Q: The target is FabZ, a 3-hydroxyacyl-ACP dehydratase from Bacteroidales: MEDVEIKSLNYNQILEYQADRYPYLFFDRIDEVIPGQRCKGYKNLTHNEWFFPIHFPGDPCMPGFLQAEALTQVCALCILTLEGNKGKQVLLLSCDKLRLFQKVRPGDKMVLDTELLSYRHGIAKGKGRAMVDGKLVCSCEMTFTLSESEERKALTPKK

The starting design is a 70-residue minibinder: SDEERKEARKLLRLFFGDDDDDDEGEEIDLSPEDVEFAREFARFMYERSGSAFAYWKSRVDRAAEILRSN

Structure prediction before any mutation:
């Protein structure tokens, strides 16, 4: 396999591939993606994140399952960048071996390092590690699939 | 059952982070308030994200149900 297709995506380019949107999109940039193989990106955690004021006052930290979701969303780019998959909706089927090692807080840059383990019969399996300042904060394995894009008309936000 | 409750607590600890030491990896008790907060948080997310959050919503709801029922 050729491994020369290393790409990076800024936020607007991410929106071309990833169907998820605020408030359920948890990475800001992709530093490198090799379609079908691996994807690495990050999220900057700021004091303006909607979950910090409620989780928890006086002790803000990112909920663990949102960290797992961030890893899943980044890992999905491994297959969303394959021909024909752009813009499809990611459906999480299971998340296993989820471990949290330390809290993620306002001011952290959470690096999301993911690898596709298999993609067969429409089912993807991957693993991910989230790191802050070079220290592991979260790891998990995930199983997900892509579904037809429904345009999300039923999810169009009302204003 | 004891196994179901153990798994349910493990799932809901995602909100609180681990105290991590493995001084014993001892399970941390979750108060009824903690369980309800997790459920309301998952509900909030589901209302904003729809099917994108369905997996976690389902897991949180199930865990909360198990922990409330003995």
């Amino acid at each position: 396999m050729e491994d020369v297709e290393i790409k990076s995506l800024n936020y607007n380019q991410i929106l071309e591939y990833q169907a998820d949107r605020y408030p359920y999109l948890f990475f800001d940039r992709i530093d490198e993606v090799i379609p079908g193989q691996r994807c690495k990106g990050y999220k900057n955690l700021t004091h303006n994140e909607w979950f910090f004021p409620i989780h928890f006052p006086g002790d803000p930290c990112m909920p663990g399952f949102l960290q797992a979701e961030a890893l899943t969303q980044v890992c999905a780019l491994c297959i969303l960048t394959l021909e024909g998959n752009k813009g499809k909706q990611v459906l999480l089927l299971s998340c296993d071996k989820l471990r949290l090692f330390q809290k993620v807080r306002p001011g952290d840059k959470m690096v999301l390092d993911t690898e596709l383990l298999s993609y067969r019969h429409g089912i993807a399996k991957g693993k991910g590690r989230a790191m802050v300042d070079g220290k592991l904060v979260c790891s998990c394995e995930m199983t997900f699939t892509l579904s037809e894009s429904e345009e999300r008309k039923a999810l169009t936000p009302k204003k | 059952s004891d196994e179901e409750r153990k798994e349910a607590r493990k799932l809901l600890r995602l909100f609180f982070g681990d105290d991590d030491d493995d001084d014993e990896g001892e399970e941390i008790d979750l108060s009824p308030e903690d369980v309800e907060f997790a459920r309301e948080f998952a509900r909030f997310m589901y209302e904003r994200s729809g099917s994108a959050f369905a997996y976690w919503k389902s897991r949180v709801d199930r865990a909360a149900e198990i922990l409330r029922s003995n």

How does it sit on the target?

A: Its first helix lays L14, F15 and F16 against target L98, L100, F65 and F56. The second covers target Y24, W50 and I54. From the third, Y55 lies along the target strand from L92 to C95, and W56 reaches target F65 and A68. All structures and changes in binding here are computed, not measured.

Q: Binder L11 has no stable contact, while L14 touches target L98 and L100 and shares a backbone hydrogen bond with G64. How does L11->A + L14->H compare with the start?

A: It is predicted to bind worse, and its placement is uncertain. Polar histidine may suit the target's leucines poorly, though the alanine could also matter.

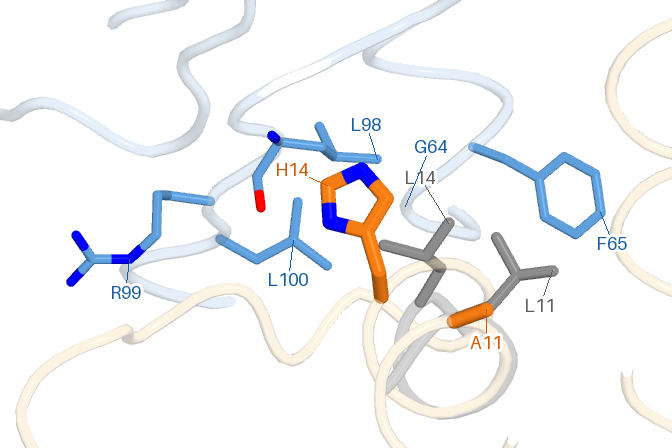
L11->A + L14->H is overlaid on the earlier pose near target F65, L98 and L100, with old side chains gray, new ones orange and target residues blue. Only one of the repeated predictions is pictured each time, with dashes for its possible hydrogen bonds; the discussion ignores those that don't recur across predictions.

Q: Binder A52 touches target Y24. Does L14->H + A52->K weaken or strengthen the grip?

A: It weakens the predicted grip, again without a reliable pose. Both candidates share H14, which casts suspicion on the histidine.

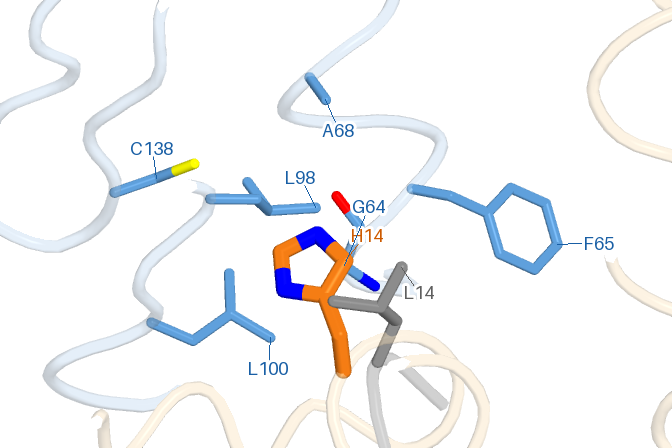
L14->H is overlaid on the earlier pose beside target G64, L98 and L100.

Q: Binder F37 touches target F56, A52 meets target Y24, and binder S51 has no regular partner. Is the effect of F37->K + S51->R + A52->K positive, negative or null?

A: Positive for predicted affinity, so this becomes the working design. Binder K52 forms a salt bridge with target D20 and touches Y24 and Q89. Binder K37 loses its contact, R51 grazes target L91, and binder F15 gains target H55 and F56. The charge pairing plausibly helps, but its share is not isolated.

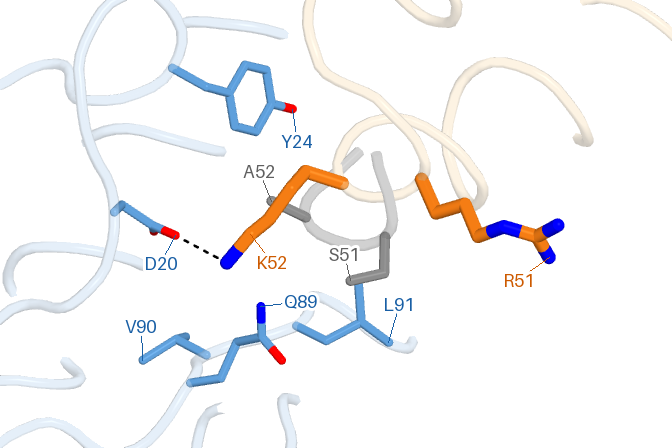
S51->R + A52->K is shown with target D20, Y24, Q89 and L91.

Q: Binder L11 now touches target F65, and binder Y55 hydrogen-bonds to the backbone of target C95. Does L11->W + Y55->N improve affinity?

A: No, predicted affinity drops sharply, and no dependable pose emerges. Asparagine probably cannot cover the strand as a ring does, and tryptophan may crowd its surroundings.

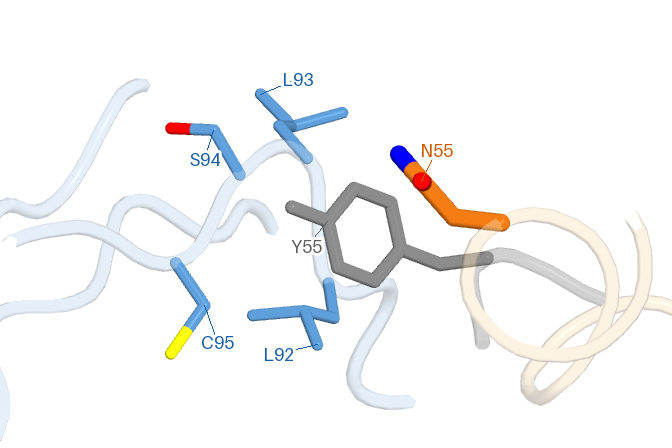
Y55->N is shown against target L92 to C95.

Q: Binder D19 touches target F101 and Q102, while binder R43 has no lasting contact. How does D19->E + R43->D compare with the working design?

A: It is predicted to bind better, and both substitutions are kept. Binder E19 has the same partners and D43 gains none, so the contacts do not explain the gain.

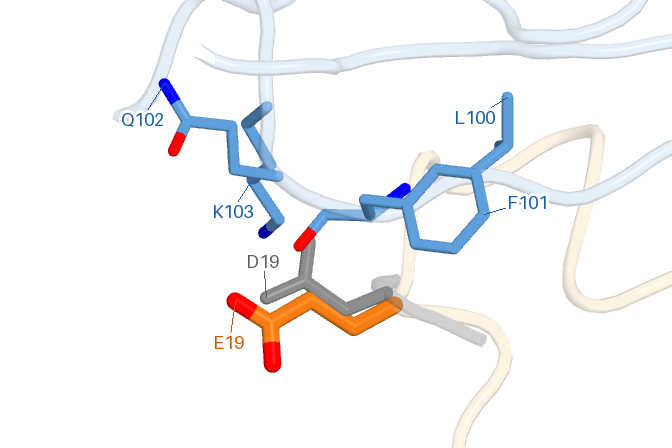
D19->E is shown near target F101 and Q102.

Q: Binder F44 and R48 touch target W50, with R48 also reaching target P23, and binder Y55 lines the strand. What does F44->Y + R48->K + Y55->W do to the grip?

A: It weakens the modelled grip. All three keep their neighbours, but binder W55 hydrogen-bonds to the backbone of target L93 instead of C95. Tyrosine's geometry may fit this strand better.

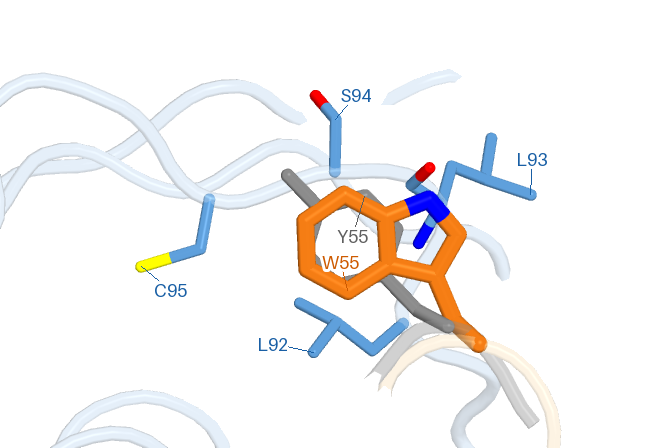
Y55->W is shown along target L92 to C95.

Q: Binder D43 has no regular partner, and K52 engages target D20, Y24 and Q89. Which way does D43->R + K52->R move affinity, if at all?

A: The predicted effect is negative. Binder R52 keeps the salt bridge and adds a backbone hydrogen bond with target Y24, so the contacts offer no clear cause. Undoing the earlier charge change at binder position 43 may contribute.

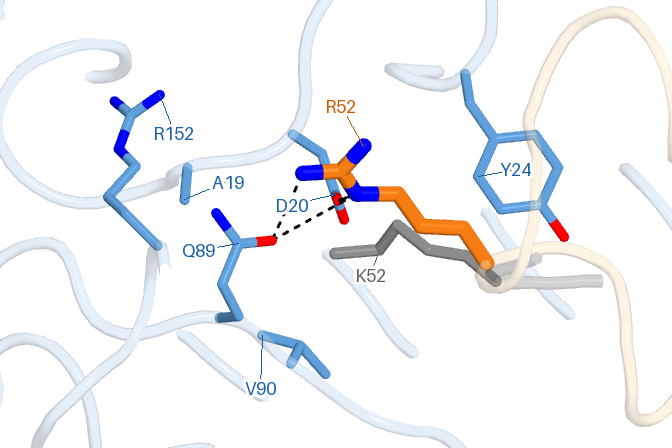
K52->R is shown among target D20, Y24 and Q89.

Q: Binder F15 touches target H55, F56 and F65, binder E19 meets target F101 and Q102, and binder Y55 covers the strand. Does F15->V + E19->S + Y55->R improve affinity?

A: No, computed affinity falls steeply, and the binder cannot be placed reliably. Removing two aromatic rings probably strips away too much packing.

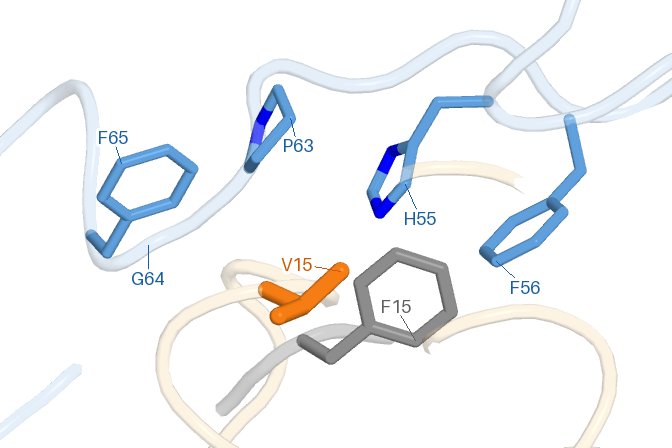
F15->V is shown with target H55, F56 and F65.

Q: Binder S49 touches target Y24, and binder W56 nestles among target F65, A68, L92, C95 and L98. How does S49->M + W56->V compare?

A: It is expected to bind worse than the working design. Binder M49 adds target P23, but binder V56 retains only target F65. Valine seems too small for this largely nonpolar pocket.

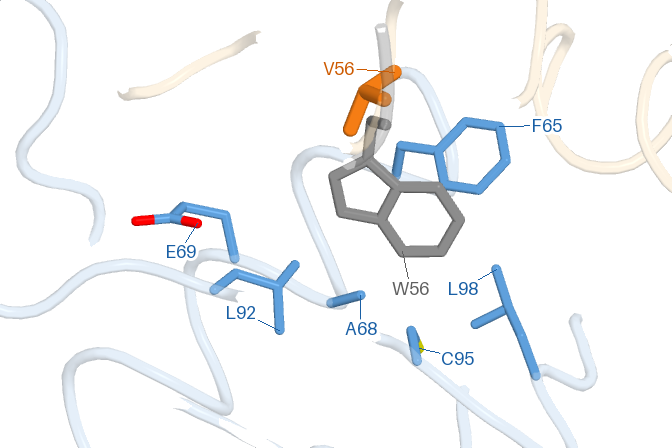
W56->V is shown with target F65, A68, L92, C95 and L98.

Q: Binder F41 touches target W50 and P63, binder W56 fills that pocket, and R59 grazes target C95. Does F41->L + W56->M + R59->Y loosen or tighten the grip?

A: It greatly loosens the predicted grip, leaving the pose unresolved. Losing tryptophan's broad ring is a plausible cause, though not separable from the other changes.

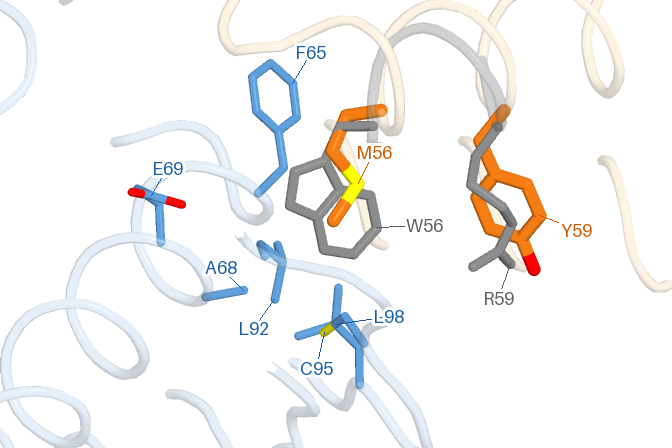
W56->M + R59->Y is shown near target F65, A68 and C95.

Q: Binder F16 rests on target F56, and binder F41 on target W50 and P63. Is F16->L + F41->L positive, negative or neutral?

A: Positive in the prediction, and both are carried forward. Binder L16 keeps its partner, while L41 moves to target I54 and F56. Binder L14 loses its hydrogen bond with target G64. The smaller side chains may let the helices settle more favorably.

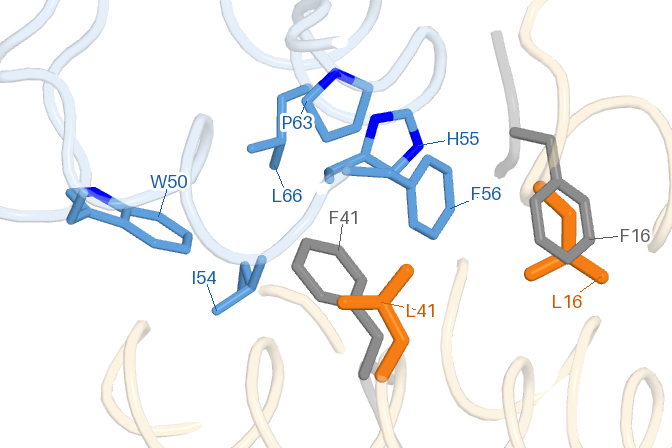
F16->L + F41->L is shown with target W50, I54, F56 and P63.

Q: Binder D18 brushes target L100, and binder F44 touches target W50 and I54. Does D18->Y + F44->L raise affinity?

A: Yes, predicted affinity improves, making this the working design. Binder Y18 has no stable contact, and L44 keeps only target I54. Elsewhere, binder S49 gains target W50 and binder R59 hydrogen-bonds to the backbone of target C95, so the benefit may be indirect.

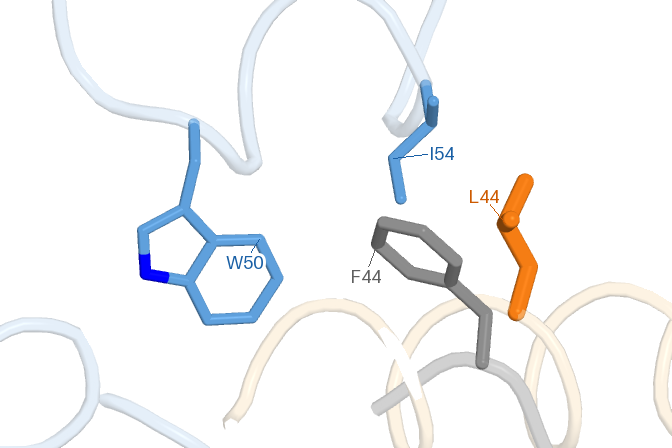
F44->L is shown beside target W50 and I54.

Q: Binder L11 touches target F65, binder L41 meets target I54 and F56, and binder W56 occupies the pocket. How does L11->F + L41->P + W56->K fare?

A: It is predicted to bind far worse, with no trustworthy pose. Proline probably disrupts the second helix, and lysine would bring charge into mostly nonpolar surroundings.

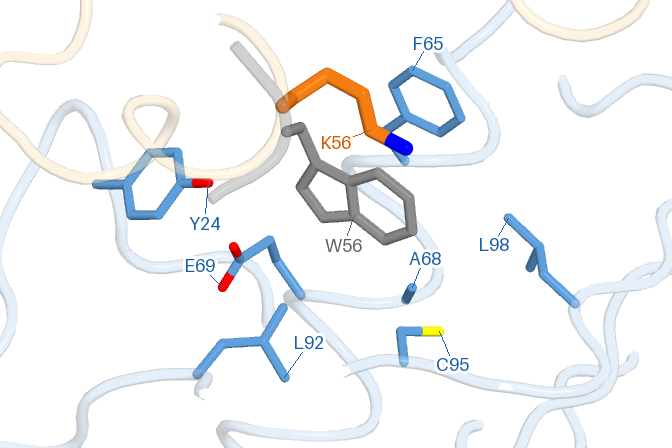
W56->K is overlaid on the earlier pose among target F65, A68, E69 and L98.

Q: Binder L14, F15 and R48 touch target L100, F65 and W50 respectively. Does L14->Y + F15->Y + R48->N strengthen or weaken the grip?

A: It weakens the computed grip greatly. Those contacts survive, as does the backbone hydrogen bond from binder position 15 to target H55, so the cause is unclear. Burying the new hydroxyls could be costly.

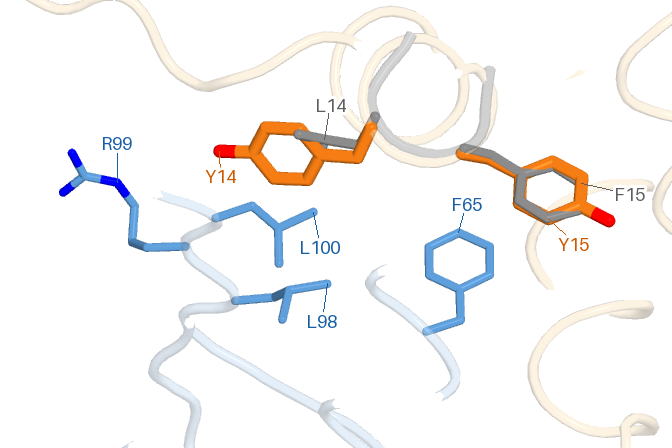
L14->Y + F15->Y is shown with target F65, L98 and L100.

Q: Binder M45 touches target W50, P63 and L66, and binder F53 touches target F65 and L66. What is the effect of M45->E + F53->M?

A: Strongly negative for predicted affinity, and the new contacts cannot be assigned. Glutamate would probably pay heavily to shed water against this hydrophobic patch, and the lost ring may add to the cost.

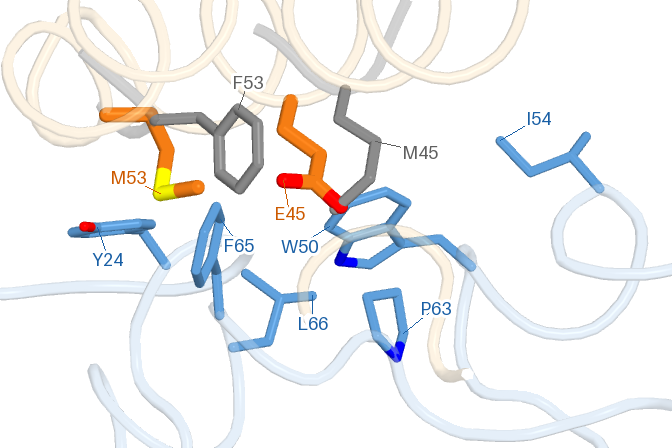
M45->E + F53->M is shown near target W50, P63, F65 and L66.

Q: Binder L41 lies against target I54 and F56, and binder K52 now touches only target Y24. Does L41->F + K52->A improve affinity?

A: No, modelled affinity drops sharply, and the pose is doubtful. Both substitutions restore starting residues, suggesting that binder L41, K52 or both matter in the working design.

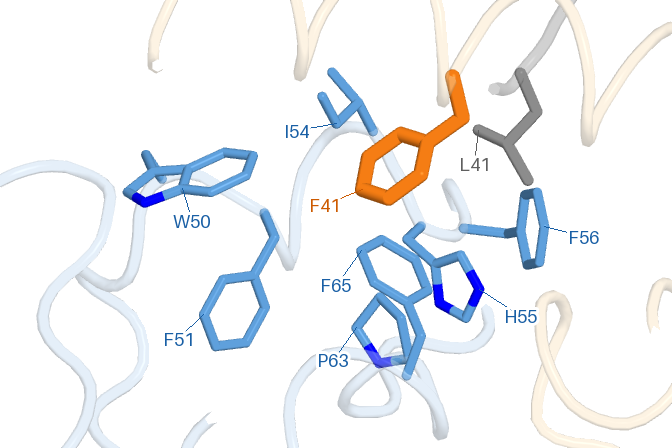
L41->F is shown among target W50, I54, F56 and P63.

Q: Binder L11, W56 and, faintly, V60 all touch target F65, and W56 also hydrogen-bonds to its backbone. How does L11->W + W56->L + V60->T compare?

A: Predicted binding is far worse. The binder shifts, its W11 staying on target F65 and its T60 losing contact. Binder L56 touches only target F65 and L92 and cannot make the side-chain hydrogen bond, again suggesting that the pocket prefers tryptophan.

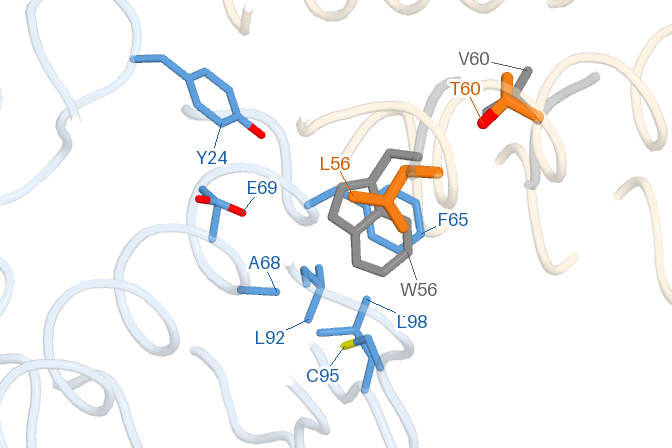
W56->L + V60->T is shown with target F65, A68, L92 and C95.

Q: Binder L41 meets target I54 and F56, and binder M45 spans target W50, P63 and L66. Does L41->F + M45->V weaken or strengthen the grip?

A: The predicted grip is much weaker. Binder F41 touches target I54, H55, P63 and F65, while binder V45 meets target W50 and F65 but misses P63 and L66. Valine may be too short, and the ring may fit less well than leucine.

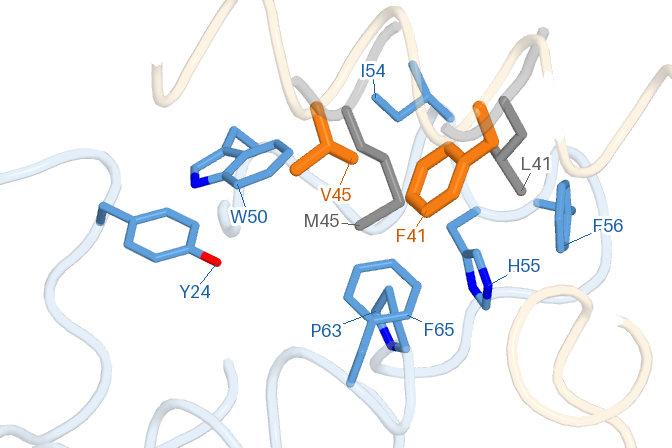
L41->F + M45->V is shown with target W50, I54, H55, P63 and F65.

Q: Which design comes out best overall?

A: The one carrying F16->L + D18->Y + D19->E + F37->K + F41->L + R43->D + F44->L + S51->R + A52->K. It is predicted to bind far better than the start, with a confidently modelled interface.

Its sequence is: SDEERKEARKLLRLFLGYEDDDDEGEEIDLSPEDVEKARELADLMYERSGRKFAYWKSRVDRAAEILRSN

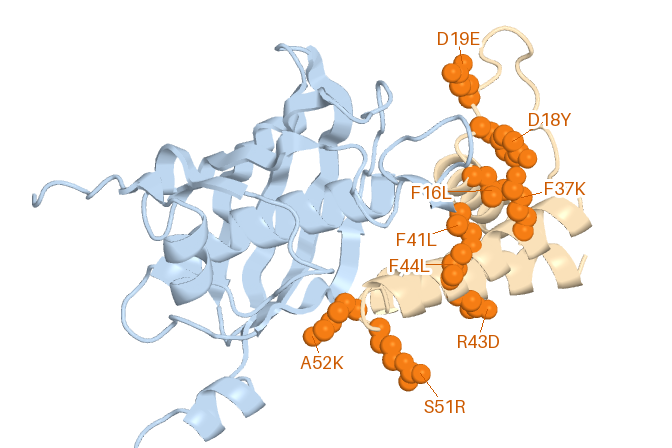
The final complex shows the target in pale blue and the binder in pale orange, with side chains that differ from the start as orange spheres.

Q: What does this target want from a binder?

A: The predictions favor a hydrophobic face with closely fitted side chains. They favor tyrosine at binder position 55 along target L92 to C95, and tryptophan at binder position 56 beside target F65 and A68. Binder L14, F15, M45 and F53 cover the nonpolar surface around target L100, F65, L66 and W50, while leucines at binder positions 41 and 44 suit target I54. At the edge, lysine appears suitable at binder position 52, although its salt bridge with target D20 does not persist.

The predictions disfavor shrinking the aromatic anchors, putting charged or polar groups on the hydrophobic face, and placing proline in the second helix. Because every candidate combines substitutions, each preference at a single position remains an inference.